# Fitting a minibinder to a plant B3 domain

The surface this binder covers is made of a short helix, several strands and their neighboring loops, with a mix of aromatic rings, positive charges and exposed backbone. It belongs to a TF-B3 domain-containing protein from Crotalaria pallida, and the binder is an 88-residue miniprotein. However plausible they seem, all structures and binding effects here are computed, not measured.

The target sequence: MAGNQAMEATTVLDELVTHYDATKEYFDVDNNFMAKFHNSLGVNWNIYTPEGRRFKFYFAQGFATLTGRVIAGWKDFCQEENINNGDRVVFHYLGFSKFKFIREAVPQNAQ

The starting binder: MFVEVEKLKELVERGGTLRFKVGDYDIILRVEENGAAHIIIEYKGEVYYDSKFNLPKDPEEAVELIRQQIPHSIENVKEDVEEKRRRR

Here is the predicted structure of the unmutated complex.
Amino acid sequence: MAGNQAMEATTVLDELVTHYDATKEYFDVDNNFMAKFHNSLGVNWNIYTPEGRRFKFYFAQGFATLTGRVIAGWKDFCQEENINNGDRVVFHYLGFSKFKFIREAVPQNAQ
Amino acid sequence: MFVEVEKLKELVERGGTLRFKVGDYDIILRVEENGAAHIIIEYKGEVYYDSKFNLPKDPEEAVELIRQQIPHSIENVKEDVEEKRRRR
């Protein structure tokens, strides 16, 4: 019964960190993240919350430049999840354009 | 129900379009000259998924990425189909 590896669905490959800037409808994807994962990043991203909600981001990628930007869905996500302007937002990348939003328990005001 | 590896390799190397079915889902897979892959998924004649991916330059890696991506893309469509059926 050594086949459990094929059945595990939640391997975290890396973190994607950004900040909500309420003056923008988009965020730029970190270039180091792009360099690692651009091959598995498609136009439609699925963002899953710990509560099981699903959000969709629309992602635009420069295929020659290895740069990328989430251009839709981001602001709606931040509003629905009560993320404040300037807040740090962390996603765990699960591969193939799937992300888990990590709700940080550590209060920002304790920093 | 997956496409033959040799057909995928030819698609990756030369570009073009493959069309096949997985269950009730119609898959249209197109590889462009710039190395981008398009995956389009239709369910009951309606498009539910249309996404592009940057393929690895190595054909065997590109084929493997496509083979792994398709099940994940179908799961996305299943979720979208379920949301539409809730009608709320």

Each mutant is built from, and compared with, the best design so far, called the parent.

## The binder's second helix

Is it correct to say that p.Leu65Thr with p.His72Phe outperforms the parent? No, it is predicted to underperform badly. In the parent, Leu65 rests against target Asn39, while His72 contacts target Phe96 and hydrogen-bonds to Lys98. The mutant has no reliable docked position, and either substitution could be responsible.

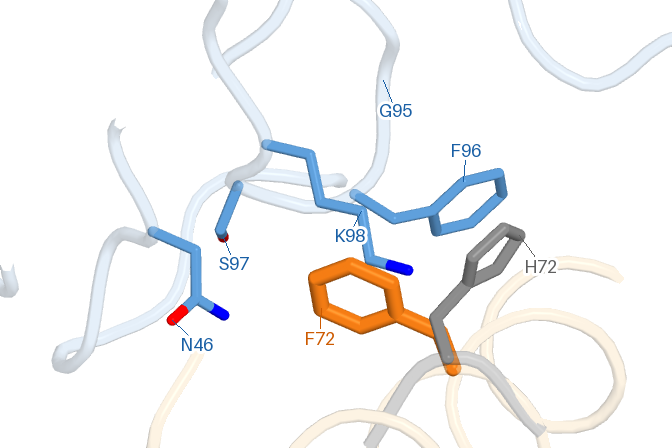
The p.His72Phe site overlaid on the parent's pose, with the old side chain gray, the new one orange and target residues, including Phe96 and Lys98, blue. Throughout, dashed lines are the polar contacts of just the one model drawn; the text follows the consensus of the predictions, so the two can differ.

Is the p.Gln69Arg mutant a stronger binder than the parent? No, it is predicted to be weaker. Gln69 lies against target Phe96, and with the longer, charged arginine no convincing complex emerges.

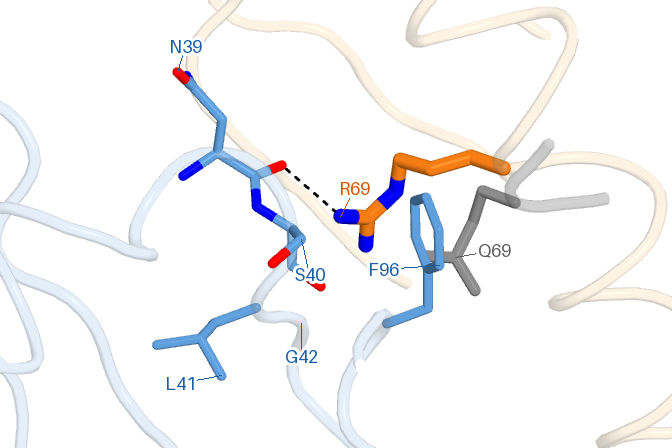
The p.Gln69Arg site with target Asn39, Ser40 and Phe96.

True or false: p.Glu83Asn would boost affinity? False; predicted affinity falls sharply. Glu83 forms a salt bridge with target Arg54. Asparagine is shorter and neutral, and losing that charge pair may be why the docking becomes uncertain.

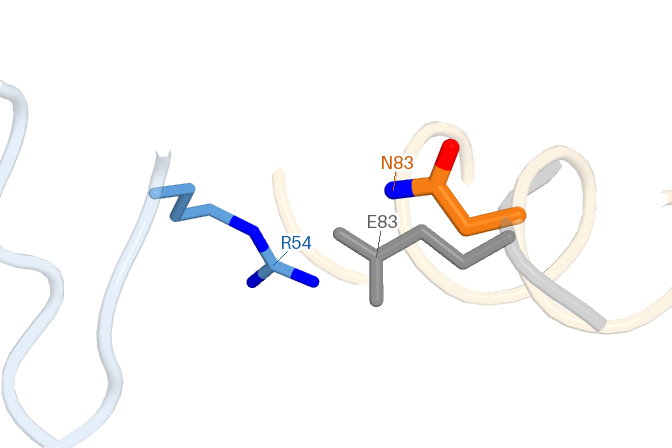
The p.Glu83Asn site overlaid on the parent's pose, with target Arg54.

## The fourth strand and its surroundings

Does p.Lys52Leu with p.Gln69Arg outperform the parent? Yes, by a wide predicted margin, and it becomes the new parent. Lys52 only grazes the target, whereas Leu52 sits against target Ser40. Arg69 keeps the contact with target Phe96 and adds hydrogen bonds to Ser97 and the Ser40 backbone. The binder shifts, and its residues 49 to 51 form new hydrogen bonds with target Val43 and Asn44. Since arginine alone hurts, the leucine seems to make the difference, by itself or in partnership.

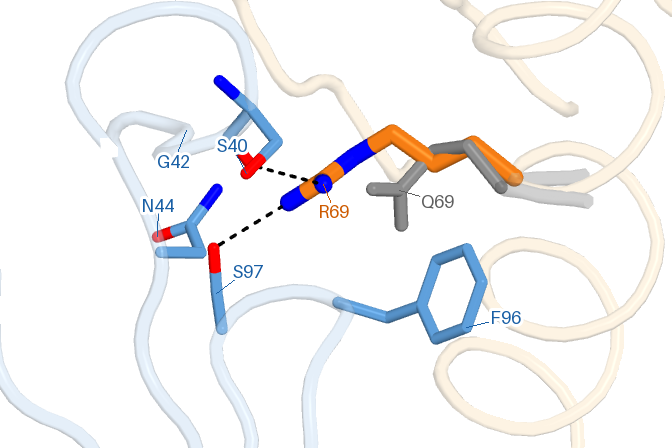
The p.Gln69Arg site with target Ser40, Phe96 and Ser97.

Is the p.Phe53Trp mutant a stronger binder? No, it is predicted to be about equivalent, so the parent stays. Phe53 touches target Val43, Gln61 and Phe63, while tryptophan keeps only Gln61. The larger ring appears tolerated but buys nothing.

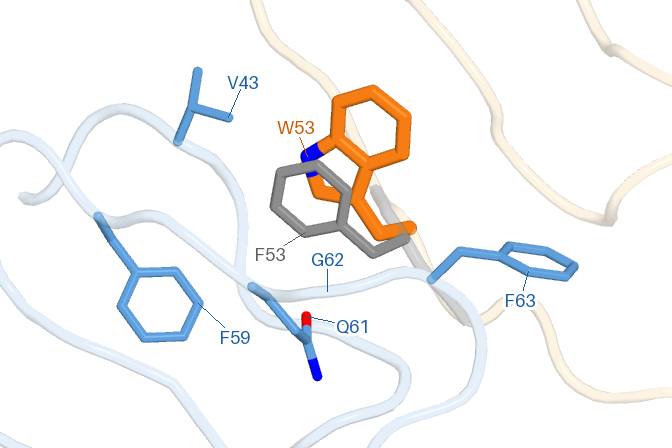
The p.Phe53Trp site with target Val43, Gln61 and Phe63.

True or false: p.Asn54Asp would raise affinity? False; computed affinity drops steeply. The Asn54 side chain hydrogen-bonds to the backbone of target Ala64 and Thr65, and the mutant cannot be placed with confidence. Aspartate has a similar shape but trades a hydrogen-bond donor for a negative charge, probably a poor match for this stretch of backbone.

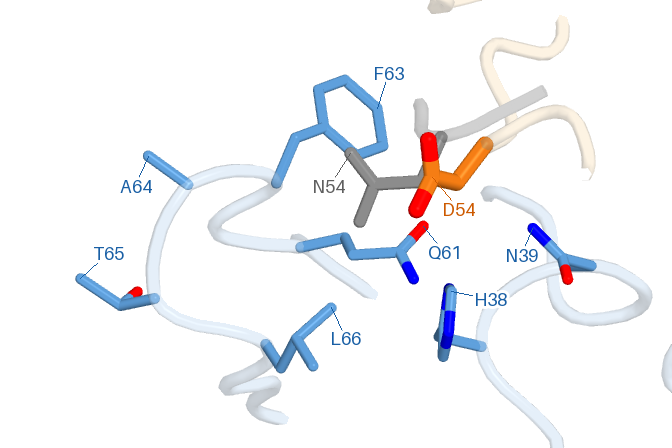
The p.Asn54Asp site with target Asn39, Ala64 and Thr65.

Is it fair to say that p.Pro56Gln outperforms the parent? No, it is predicted to underperform. Pro56, in the loop after the strand, leans on target Asn39, while glutamine finds no lasting partner. Proline's rigidity may also help shape the loop.

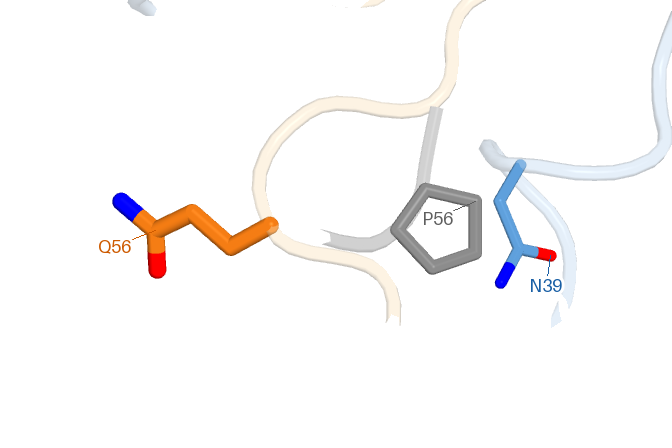
The p.Pro56Gln site with target Asn39.

## Polar contacts on helix and strand

Is the p.Asn76Asp mutant a stronger binder? Yes, it is predicted to be stronger, and the substitution is carried forward. This second-helix position keeps its hydrogen bond to target Asn46 and gains salt bridges with Arg54 and Lys56. Matching that positive patch probably outweighs some packing lost along the binder's fourth strand.

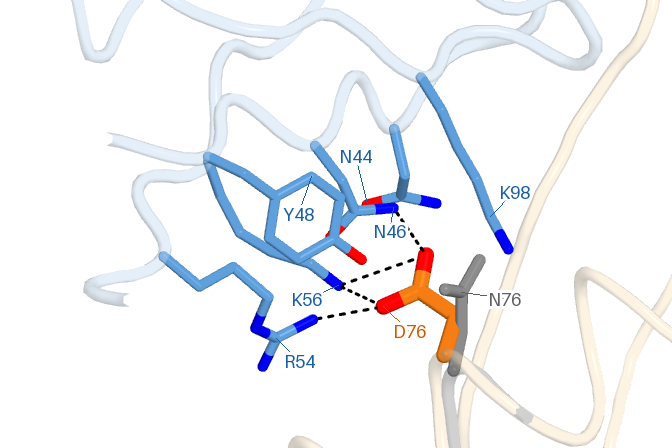
The p.Asn76Asp site with target Asn46, Arg54 and Lys56.

True or false: p.Asn54Tyr would boost affinity? False; modelled affinity is far lower. The backbone hydrogen bond to target Asn39 survives, but the bonds to target His38 and Thr65 give way to packing against Gln61 and Phe63. Binder Tyr49 and Asp50 also lose hydrogen bonds. A bulky ring seems a poor replacement for the small amide.

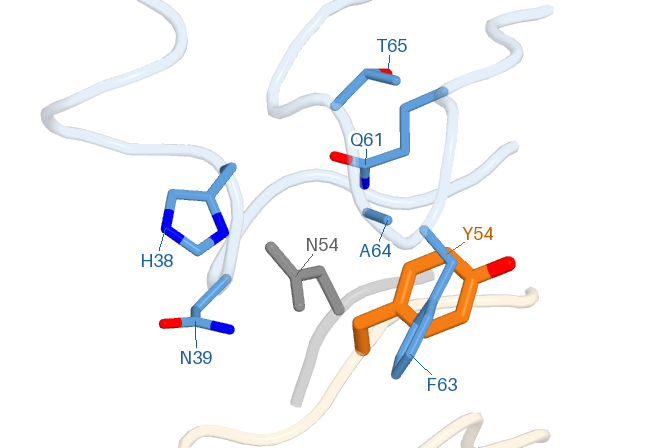
The p.Asn54Tyr site with target His38, Gln61 and Phe63.

## Around the rim and beyond

Does p.Ala36Ile with p.Pro56Gln outperform the parent? No, it is expected to underperform. On the third strand, Ile36 reaches target Phe63, which alanine does not steadily touch in the parent, and Gln56 retains contact with target Asn39. However, binder Tyr49 and Asp50 lose hydrogen bonds. The glutamine is a suspect given its earlier result, but the isoleucine's own effect is unknown.

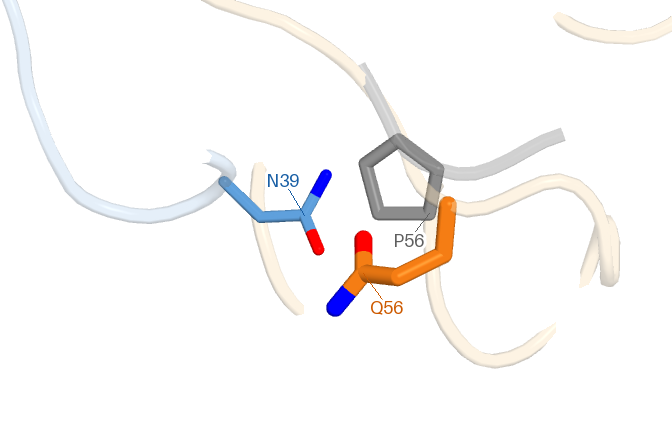
The p.Pro56Gln site in the double mutant, with target Asn39.

Is the p.Arg30Glu mutant a stronger binder? No, it is predicted to be much weaker. Neither residue at this second-strand position steadily touches the target, so direct contacts do not explain the loss. Hydrogen bonds along the fourth strand rearrange, suggesting an indirect effect of the charge reversal.

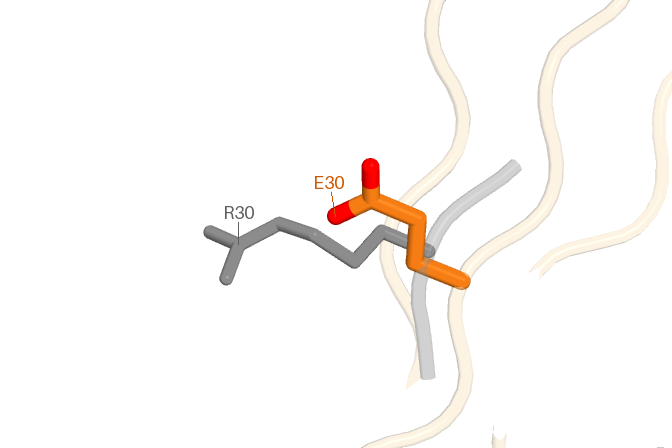
The p.Arg30Glu site, with no target residue near enough to draw.

True or false: p.Glu13Lys would increase affinity? False; predicted affinity stays about level, and the parent is kept. This first-helix position has no stable target contact with either charge, which may explain the indifference.

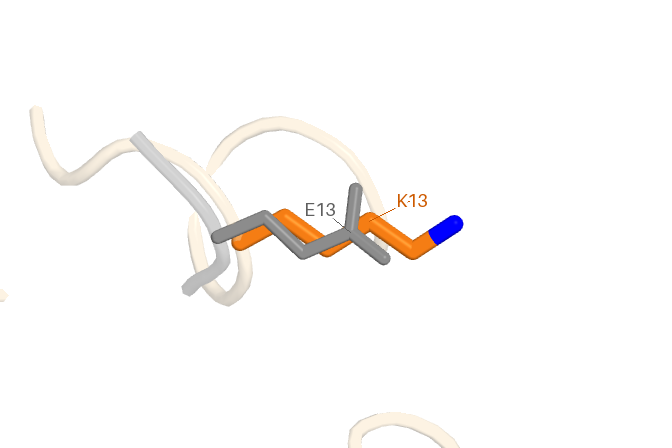
The p.Glu13Lys site, with no target residue close by.

## Across the helix and strand face

Is it correct that p.Leu52Ser with p.Glu79Tyr outperforms the parent? No, it is predicted to fall far behind. The pair removes both the leucine against target Ser40 and a glutamate that hydrogen-bonds to target Tyr48 and pairs with Arg54. No dependable binding mode remains, and the two losses cannot be separated.

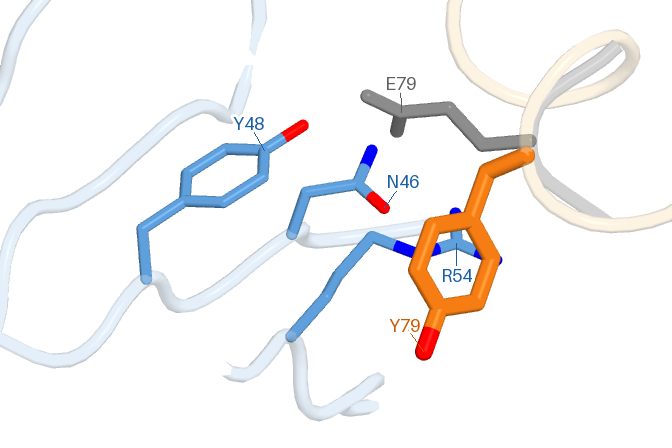
The p.Glu79Tyr site overlaid on the parent's pose, with target Asn46, Tyr48 and Arg54.

Does p.Asp50Ser with p.Arg69Thr make a stronger binder? No, the prediction is a weaker one. Asp50 hydrogen-bonds to the backbone of target Val43 and Asn44, whereas serine only brushes Asn44. Thr69 loses arginine's bonds to target Ser40 and Ser97 and hardly reaches Phe96. Either replacement may simply be too short.

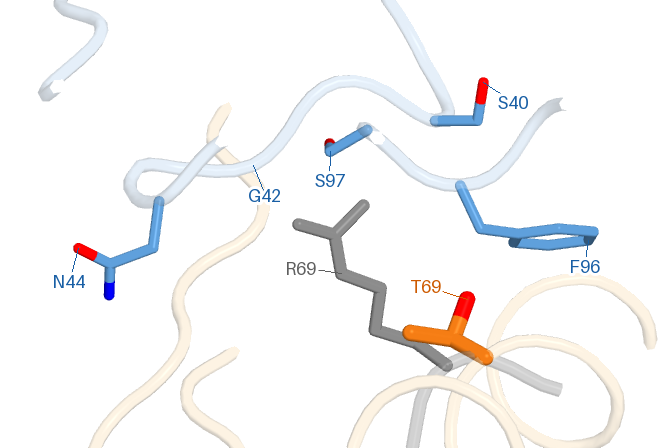
The p.Arg69Thr site with target Ser40, Phe96 and Ser97.

True or false: p.Arg69Ile would boost affinity? True; predicted affinity goes up, and this mutant becomes the parent. Isoleucine gives up arginine's hydrogen bonds but stays against target Phe96, whose ring plausibly prefers a nonpolar neighbor. The fourth strand also resettles: binder Tyr49 and Asp50 lose hydrogen bonds, Ser51 gains one to target Val43, and Phe53 meets target Ser40 and Leu41.

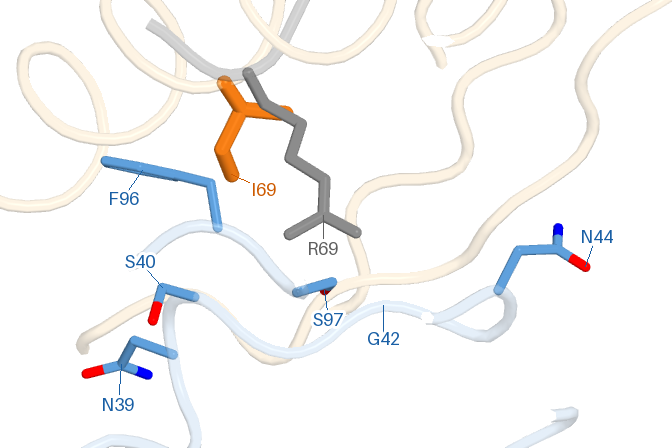
The p.Arg69Ile site with target Ser40, Phe96 and Ser97.

Can we say that p.Asp80Gln outperforms the parent? No, its predicted binding is far poorer. Asp80 forms salt bridges with target Arg54 and Lys56. Neutral glutamine cannot replace them, a likely reason the mutant finds no well-defined placement.

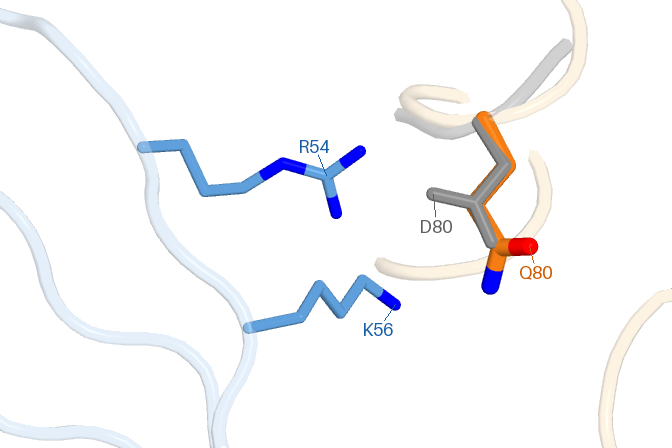
The p.Asp80Gln site overlaid on the parent's pose, with target Arg54 and Lys56.

Is the p.Phe53Ser mutant a stronger binder? No, it is modelled as much weaker. Phe53 covers target Ser40, Leu41 and Gly42. With serine the binder docks differently, placing this position against target Gly95 and Phe96. Since tryptophan is tolerated in an earlier parent, a large ring here probably helps anchor the strand.

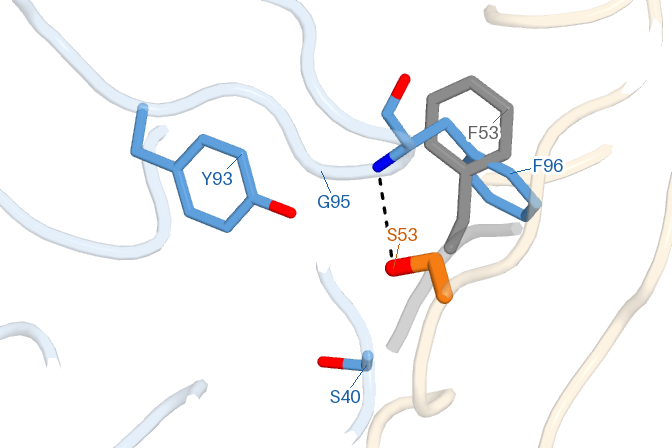
The p.Phe53Ser site with the parent overlaid on the mutant's pose, beside target Ser40, Gly95 and Phe96.

## What this surface wants

The best design carries p.Lys52Leu, p.Gln69Ile and p.Asn76Asp, and is predicted to bind far better than the starting binder.

Its sequence: MFVEVEKLKELVERGGTLRFKVGDYDIILRVEENGAAHIIIEYKGEVYYDSLFNLPKDPEEAVELIRQIIPHSIEDVKEDVEEKRRRR

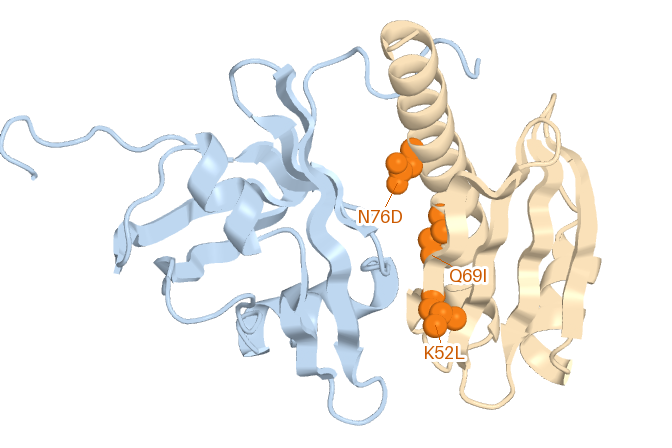
The final complex, with the target pale blue, the binder pale orange and side chains that differ from the start as orange spheres.

The predictions favor an acidic stripe on the binder's second helix, with Asp76, Glu79, Asp80 and Glu83 facing the target's Arg54 and Lys56 patch. Earlier on that helix, they favor nonpolar Ile69 against target Phe96, flanked by binder Gln68 and His72.

On the fourth strand, they favor hydrophobic Leu52, which ends up against target Phe63, an aromatic residue at 53 over target residues 40 to 42, and Asn54 for hydrogen bonds to target His38 and nearby backbone. Binder Pro56 and Leu65 complete the interface at target Asn39.

The predictions argue against neutralizing the acidic stripe, stripping the ring from position 53, putting an acid or a bulky ring at 54, or exchanging the loop proline for glutamine. They also favor keeping binder Arg30, a reminder that a residue can matter without steadily touching the target.